Designing a helical minibinder against a bacterial TIM-barrel protein

The target is a TIM-barrel domain-containing protein from Pseudomonadota.

Target sequence: MSDSAVQFSVELKTVLEHEDRDHIFAPALALFPSALAKDITTFPLCNTNQITMEYLKTTRDCAPKNCYCAVFALDPFIDWKEFSALLLAAEFHGICNFPTIPSFDEVETNALAASDYSYEMELQRIKSFAGNQFEMLILYSSRNQFELCTKIIDEGTIHHCHVDRVADFSSC

Starting design, a 73-residue minibinder: SEEFREKLMQRLEKELKKLGEDADEHASKLARRIYERLKKLMEHGDVDEKLLEEMVDYSLAFLEPLIRRQRAR

Here is the predicted structure of the unmutated complex.
């Protein structure tokens, strides 16, 4: 289990300036005032995967090894094959489950579970998307979620980080 | 503009009421949370209006399948 600090990042070029930590690359966060960014990160109100894909279509920067692309695993609308191709073209080695059910409150979690959207489904989808190509940085908030993650994702290069330990992108 | 945001909020309220006719307790609570968070964002002048419109579209499109899965069970 790594003790490395984890931080959100909204631009690939700034990740290169902070090699002493792992980064969760989530460009959608740059579209909101920093006072509101937490509200966005606790439930997906915007199409964060599409915003990431559009960034990757236009960037010339490549992802360093300490950079994990945020992927909303429960997104029913995204073209996963296209997303994978864009990640590989930008040289990503890792992905992260963000937004993530561990960050949602009980009302949100219960509503999703009532429709068969669960943390288990999130984990199965992120595992399937990672395949043999991406390392995983998996966010969790409870001991039961951590234990479920270790049971479902039992192979490959995986790192775990508690949702409360991820620093905002405006932090140094 | 304030007029654009008022019309967008009115559209959101109308669409959520329509979806709520078929929603159970869980989906209704989620719709209220979505409404409250989008209202907060719309009151903040720094968020781009095209983005706000896309977020309303996305939130409604996300909520609809949740309600359909409930009815199918």
């Amino acid at each position: 289990m790594s003790d490395s600090a984890v931080q959100f990042s909204v631009e690939l070029k700034t990740v290169l300036e902070h090699e002493d930590r792992d980064h969760i690359f989530a460009p959608a966060l740059a579209l909101f005032p920093s006072a509101l960014a937490k509200d966005i990160t606790t439930f997906p109100l915007c199409n964060t995967n599409q915003i990431t894909m559009e960034y990757l279509k236009t960037t010339r920067d490549c992802a360093p090894k300490n950079c994990y692309c945020a992927v909303f695993a429960l997104d029913p609308f995204i073209d996963w094959k296209e997303f994978s191709a864009l990640l590989l073209a930008a040289e990503f080695h890792g992905i992260c489950n963000f937004p993530t059910i561990p960050s949602f409150d009980e009302v949100e979690t219960n509503a999703l579970a009532a429709s068969d959207y669960s943390y288990e489904m999130e984990l199965q989808r992120i595992k399937s998307f990672a395949g043999n190509q991406f390392e995983m940085l998996i966010l969790y908030s409870s001991r039961n979620q951590f234990e479920l993650c270790t049971k479902i994702i039992d192979e490959g290069t995986i790192h775990h980080c508690h949702v409360d330990r991820v620093a905002d992108f405006s932090s140094c | 503009s304030e007029e654009f945001r008022e019309k967008l909020m009115q559209r959101l309220e109308k669409e959520l009421k329509k979806l709520g006719e078929d929603a159970d307790e869980h989906a209704s609570k989620l719709a209220r949370r979505i409404y409250e968070r989008l209202k907060k964002l719309m009151e903040h002048g720094d968020v781009d209006e095209k983005l706000l419109e896309e977020m309303v579209d996305y939130s409604l499109a996300f909520l609809e399948p949740l309600i359909r899965r409930q009815r199918a069970r």

Every structure here is a computed model, and every rise or fall in binding is a structure prediction model's estimate for that variant, not a laboratory measurement.

1. The first mutant carries H to E at position 44, near the end of the binder's helix 2. Computed binding stays about level, so the starting design remains the running best. H44 rests against the target's P33 and L36, and E44 keeps only the L36 contact. A charged side chain gains little from two nonpolar neighbors, but the modelled interface seems not to depend on this spot.

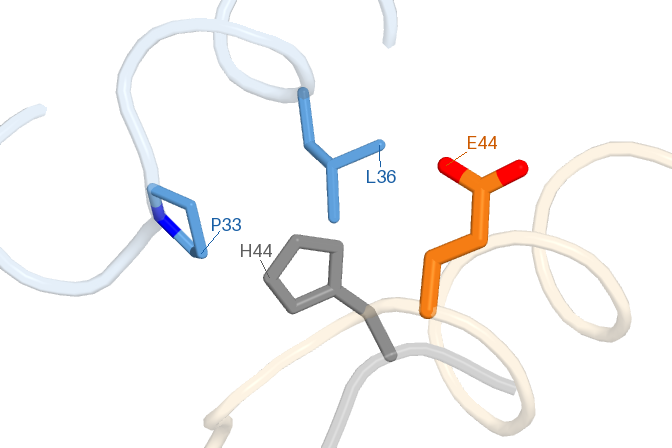
Close-up of H44E with the target's P33 and L36; the old side chain is gray, the new one orange and the target's residues blue. Dashes in these pictures mark polar contacts in a single prediction; the text goes by what most predictions agree on, which may be fewer bonds.

2. The next mutant pairs Y to F at position 58, in helix 3, with R to K at position 73, in the tail. Computed binding is nearly unchanged, and neither replacement is kept. Y58 sits among the target's P44, L45, C46, N47 and F77; F58 loses only P44. K73 still reaches the backbone of A114 and pairs with D116, as R73 does. Both replacements are conservative, one keeping the aromatic ring and the other the positive charge, which probably explains the small effect.

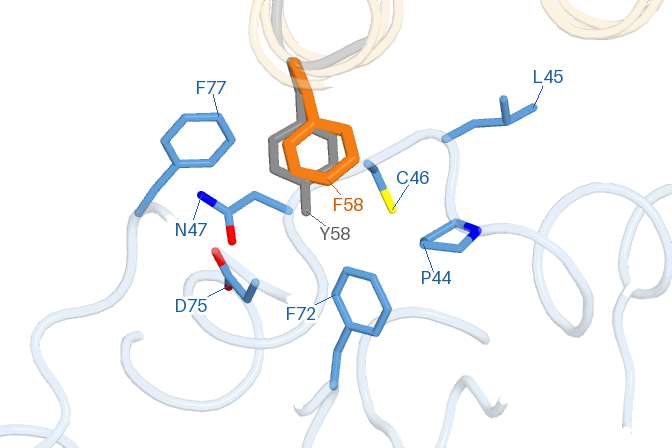
Close-up of Y58F with the target's P44, L45, C46, N47, F72, D75 and F77.

3. Here H to D at position 26, early in helix 2, comes together with A to G at position 61, in helix 3. The pair leaves computed binding much where it was, and the starting design carries on. H26 touches the target's A111 and A114, while D26 touches N110 and A111. G61 has no side chain to offer and nearly loses A61's contact with F77. Neither contact appears critical, though a paired test could hide two small, opposing effects.

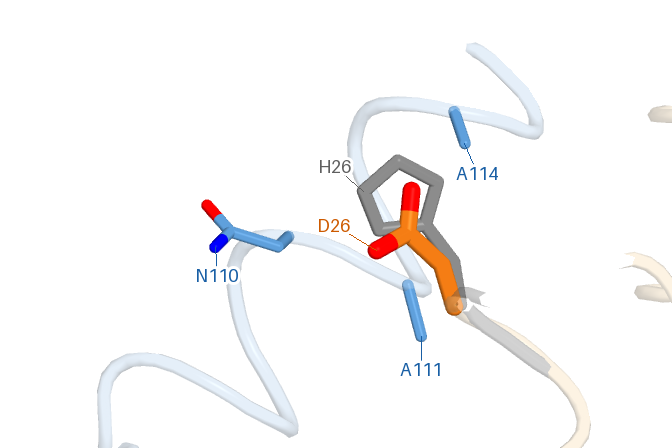
Close-up of H26D with the target's N110, A111 and A114.

4. Position 61 is changed again, this time alone, from A to P. Computed binding goes down, and the replacement is dropped. As with glycine, the contact with the target's F77 almost disappears, so that loss alone is a poor explanation. Proline also lacks the backbone hydrogen that helices normally use for bonding, and a disturbed helix 3 is a likely cause. Contacts shift elsewhere too: R37 loses its salt bridge with D105, F62 its contact with L112, and Q70 its contact with A114.

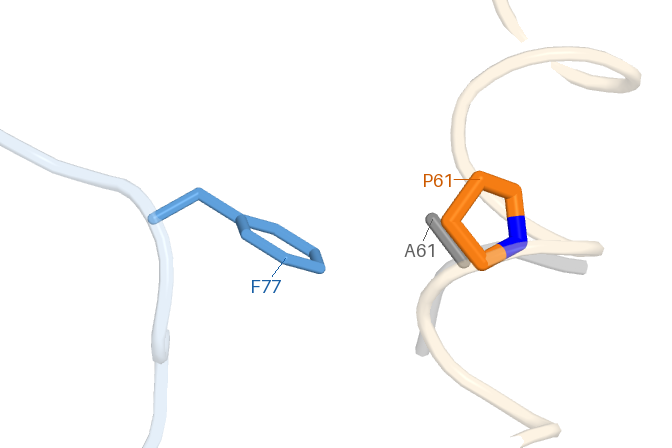
Close-up of A61P with the target's F77.

5. This mutant has V to E at position 47, in the loop between helices 2 and 3. Computed binding holds steady, and the running best is still the starting design. V47 lies against the target's F32, whereas E47 makes only marginal contact with L31, F32 and P33. A negative charge has no obvious partner among these nonpolar residues. Nearby, L41 trades L36 for F32, which may make up for part of the loss.

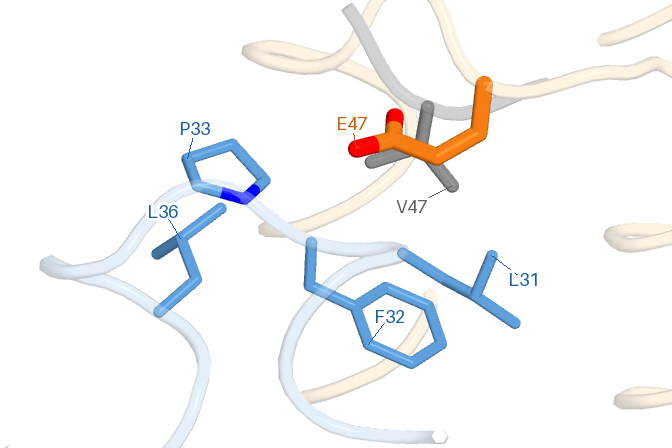
Close-up of V47E with the target's L31, F32, P33 and L36.

6. Two replacements arrive together: R to K at position 33, in helix 2, and Y to W at position 58. Computed binding goes up, and both are carried forward in a new running best. W58 keeps all of Y58's contacts, adds the target's F72 and D75, and its side chain hydrogen-bonds to the backbone of P44. K33 keeps the salt bridge with D105 and gains one with E108. The larger aromatic surface of tryptophan may well help, but the two replacements were not tested apart, so neither can claim the gain.

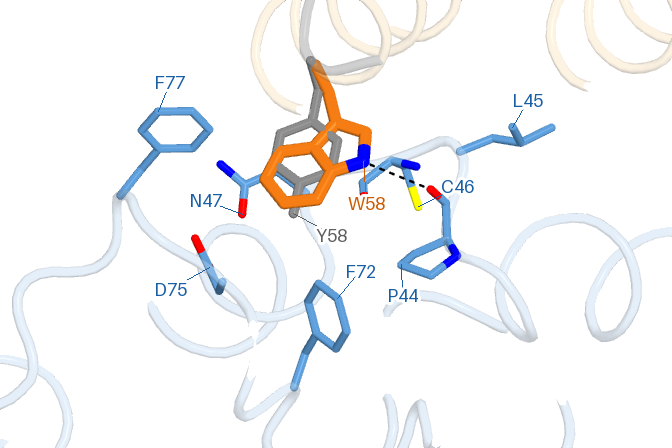
Close-up of Y58W with the target's P44, L45, C46, N47, F72, D75 and F77.

7. In the new background, R to K at position 37 of helix 2 makes little difference to computed binding, and R37 stays. Its side chain bonds to the backbone of the target's D39 and F43, touches L45 and forms a salt bridge with E108. K37 gives up only the bond at F43. Since lysine is also positively charged, the surviving pairing with E108 plausibly accounts for the even result.

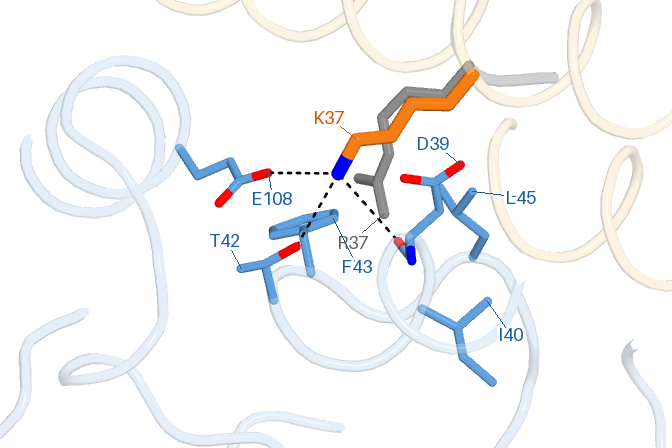
Close-up of R37K with the target's D39, I40, T42, F43, L45 and E108.

8. Position 69, toward the end of helix 3, goes from R to A. Computed binding barely shifts, and the running best is unchanged. R69 hydrogen-bonds to the backbone of the target's S115 and also touches Y117; A69 is left with a simple contact to S115. A long, charged side chain is cut down to a methyl group at no clear predicted cost, which suggests that the arginine's contacts add little here.

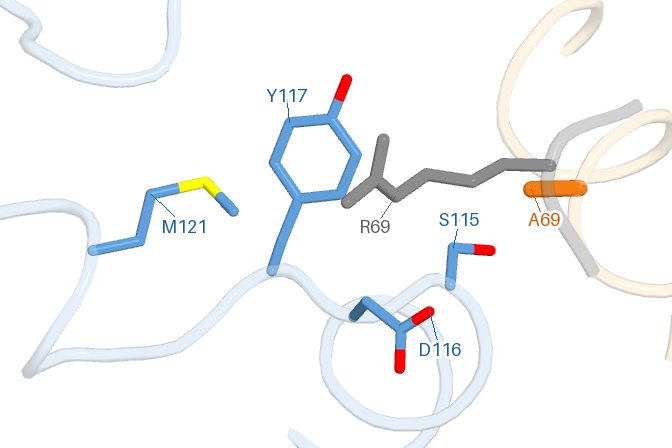
Close-up of R69A with the target's S115, D116, Y117 and M121.

9. At position 30, in the middle of helix 2, L becomes G. Computed binding goes down, so L30 is retained. The leucine fills a space beside the target's F43, E108 and A111, and glycine leaves only faint contact with V107 and A111. H26 also loses both A111 and A114. The likeliest reason is the loss of nonpolar side-chain surface, perhaps made worse by glycine's tendency to loosen helices.

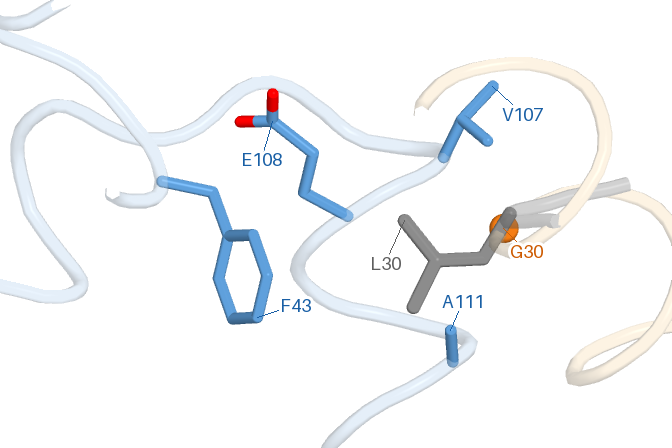
Close-up of L30G with the target's F43, V107, E108 and A111.

10. This mutant combines K to L at position 33 with L to F at position 66, in helix 3. Computed binding falls, and neither replacement is adopted. L33 loses both salt bridges, to the target's D105 and E108, and keeps only a contact with E108. F66 still touches L112, exchanges Y117 for A111 and S115, and retains its backbone hydrogen bond to S115. Losing a positive charge beside two acidic residues is a reasonable suspect, but the pairing leaves the share of each replacement unknown.

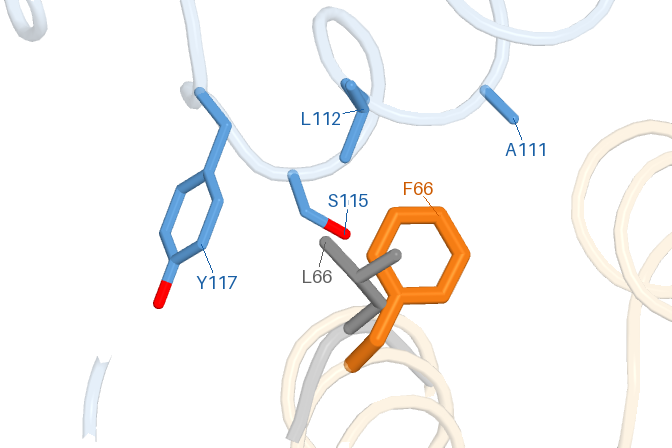
Close-up of L66F with the target's A111, L112, S115 and Y117.

11. A third residue is tried at position 61, with A to S. Computed binding comes out about even, and A61 remains. Both side chains touch the target's F77, and nothing else of note changes. Serine is small, like alanine, so it fits the same space, but its hydroxyl group finds no new partner on the target.

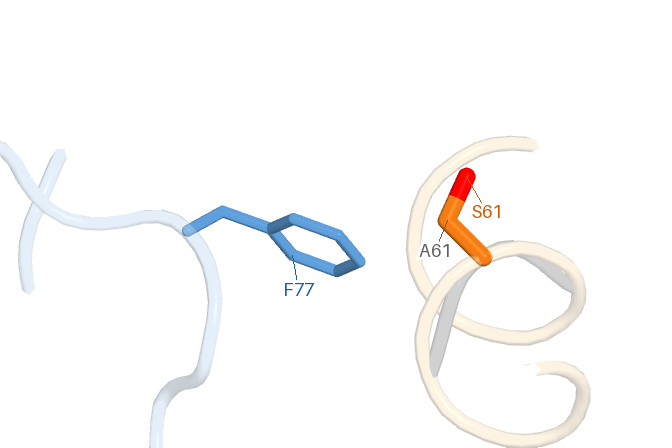
Close-up of A61S with the target's F77.

12. Next is H to Y at position 26. It brings no real change in computed binding, and H26 is kept. The tyrosine touches the same three target residues as the histidine: N110, A111 and A114. Its larger ring therefore reaches nothing new, while two contacts elsewhere in helix 2 are lost, I34 with F43 and L38 with L45.

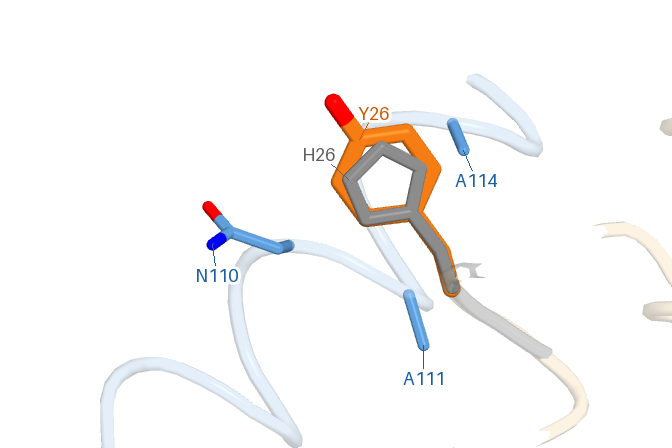
Close-up of H26Y with the target's N110, A111 and A114.

13. H to Y at position 44 is tested alongside L to I at position 51, at the start of helix 3. Computed binding is roughly the same, and the running best stands. Y44 touches the target's P33, A35 and L36, where H44 touches only L36. I51 keeps L31 but loses F32. The extra aromatic contact may be offset by losses elsewhere, including V47's contact with F32, though the pair cannot settle this.

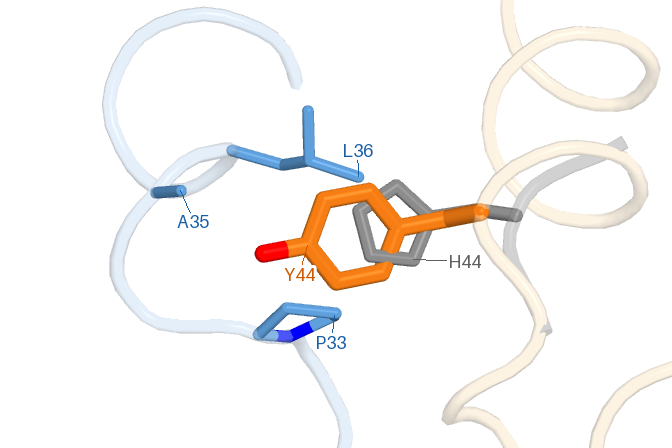
Close-up of H44Y with the target's P33, A35 and L36.

14. Two neighboring loop residues change at once, D to S at position 46 and V to M at position 47. Computed binding does not move appreciably, and both original residues stay. S46 loses D46's contact with the target's P33, while M47 picks up P33 and keeps F32. One nonpolar contact thus passes from one residue to its neighbor, which fits the flat result.

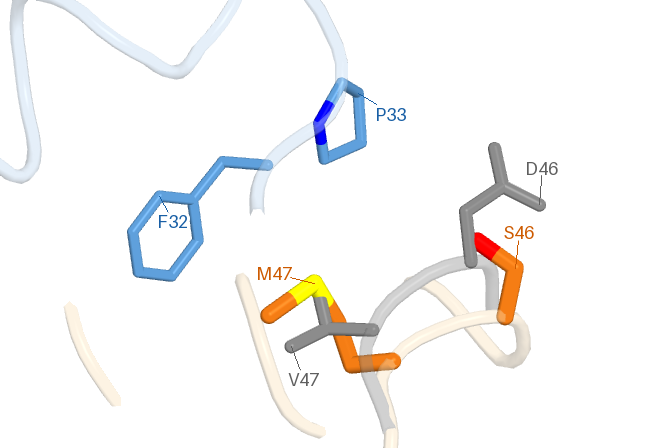
Close-up of V47M and D46S with the target's F32 and P33.

15. A to I at position 27, in helix 2, is a single replacement. Computed binding goes up, and I27 joins K33 and W58 in the running best. A27 has no steady contact with the target, whereas I27 lies against A111. The added nonpolar surface is the simplest explanation. Not everything improves: H26 loses A111, I34 loses F43 and L38 loses L45, while L41 gains L36 and R69 gains a bond to the backbone of D116.

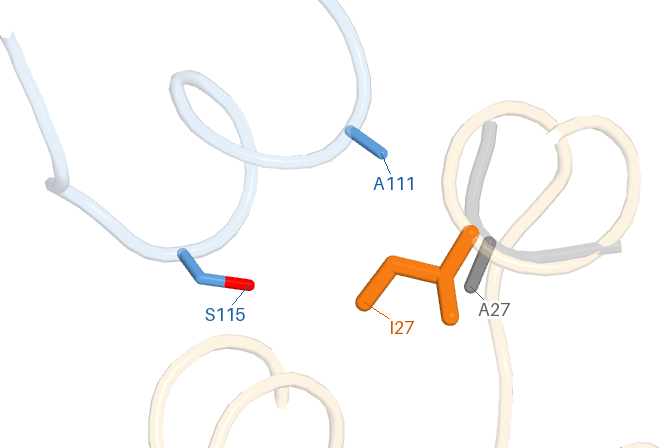
Close-up of A27I with the target's A111 and S115.

16. H to D at position 26 returns, now with V to L at position 47. Computed binding is again little changed, and neither replacement is carried forward. D26 keeps the target's N110 and drops A114. L47 extends from F32 to P33 and L36 as well. Even this larger nonpolar contact in the loop brings no visible predicted benefit, at least in this pairing.

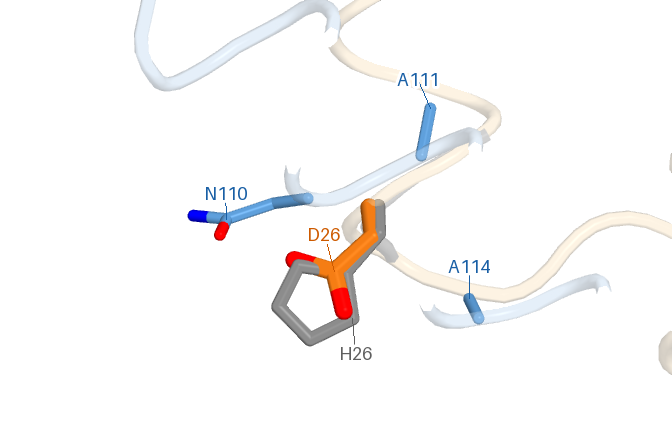
Close-up of H26D with the target's N110, A111 and A114.

17. This mutant joins H to M at position 26 with L to V at position 30. Computed binding goes down, and both are rejected. M26 touches the target's N110 and A111. V30 keeps F43 and A111 but exchanges E108 for V107. I27 loses its contact with A111, and R69 its bond to the backbone of D116. Valine is smaller than leucine and may fill the space less well, but the effect of M26 cannot be separated out.

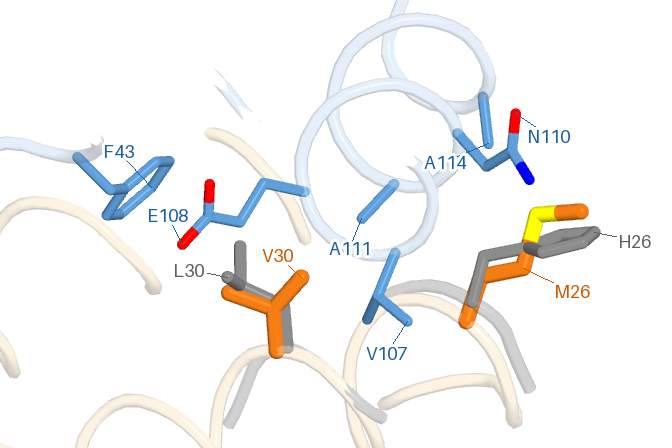
Close-up of L30V and H26M with the target's F43, V107, E108, N110, A111 and A114.

The overall best is the starting design with A27I, R33K and Y58W, and its computed binding is better than the start's.

Final design: SEEFREKLMQRLEKELKKLGEDADEHISKLARKIYERLKKLMEHGDVDEKLLEEMVDWSLAFLEPLIRRQRAR

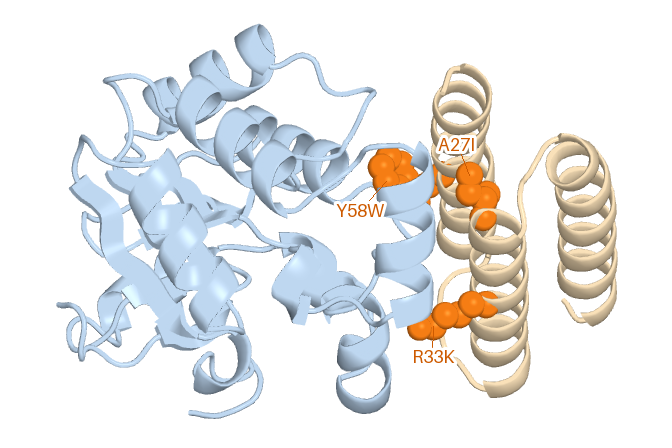
The whole final complex, with the target in pale blue, the binder in pale orange and the side chains that differ from the start as orange spheres.

What this target wants from a binder, according to the predictions, is a nonpolar face on helix 2, positive charge beside it and a large aromatic residue on helix 3. Position 30 favors leucine next to F43 and A111: glycine lowers computed binding, and valine does so in a pair. Position 27 rewards isoleucine against A111. Near D105 and E108, lysine at position 33 belongs to the best design, and leucine there appears in a weaker pair; at position 37, arginine and lysine serve about equally well.

Position 58 suits an aromatic side chain among L45, C46, N47 and F77. Tryptophan makes the most contacts, though its gain came together with R33K. Position 61 accepts alanine or serine, and glycine in a pair, but proline is best avoided.

Positions 26, 44 and 47 tolerate varied side chains, and R69 can be cut back to alanine, so these are less promising places to seek stronger predicted binding. More contacts at such edges did not improve the prediction; filling the space beside A111 did.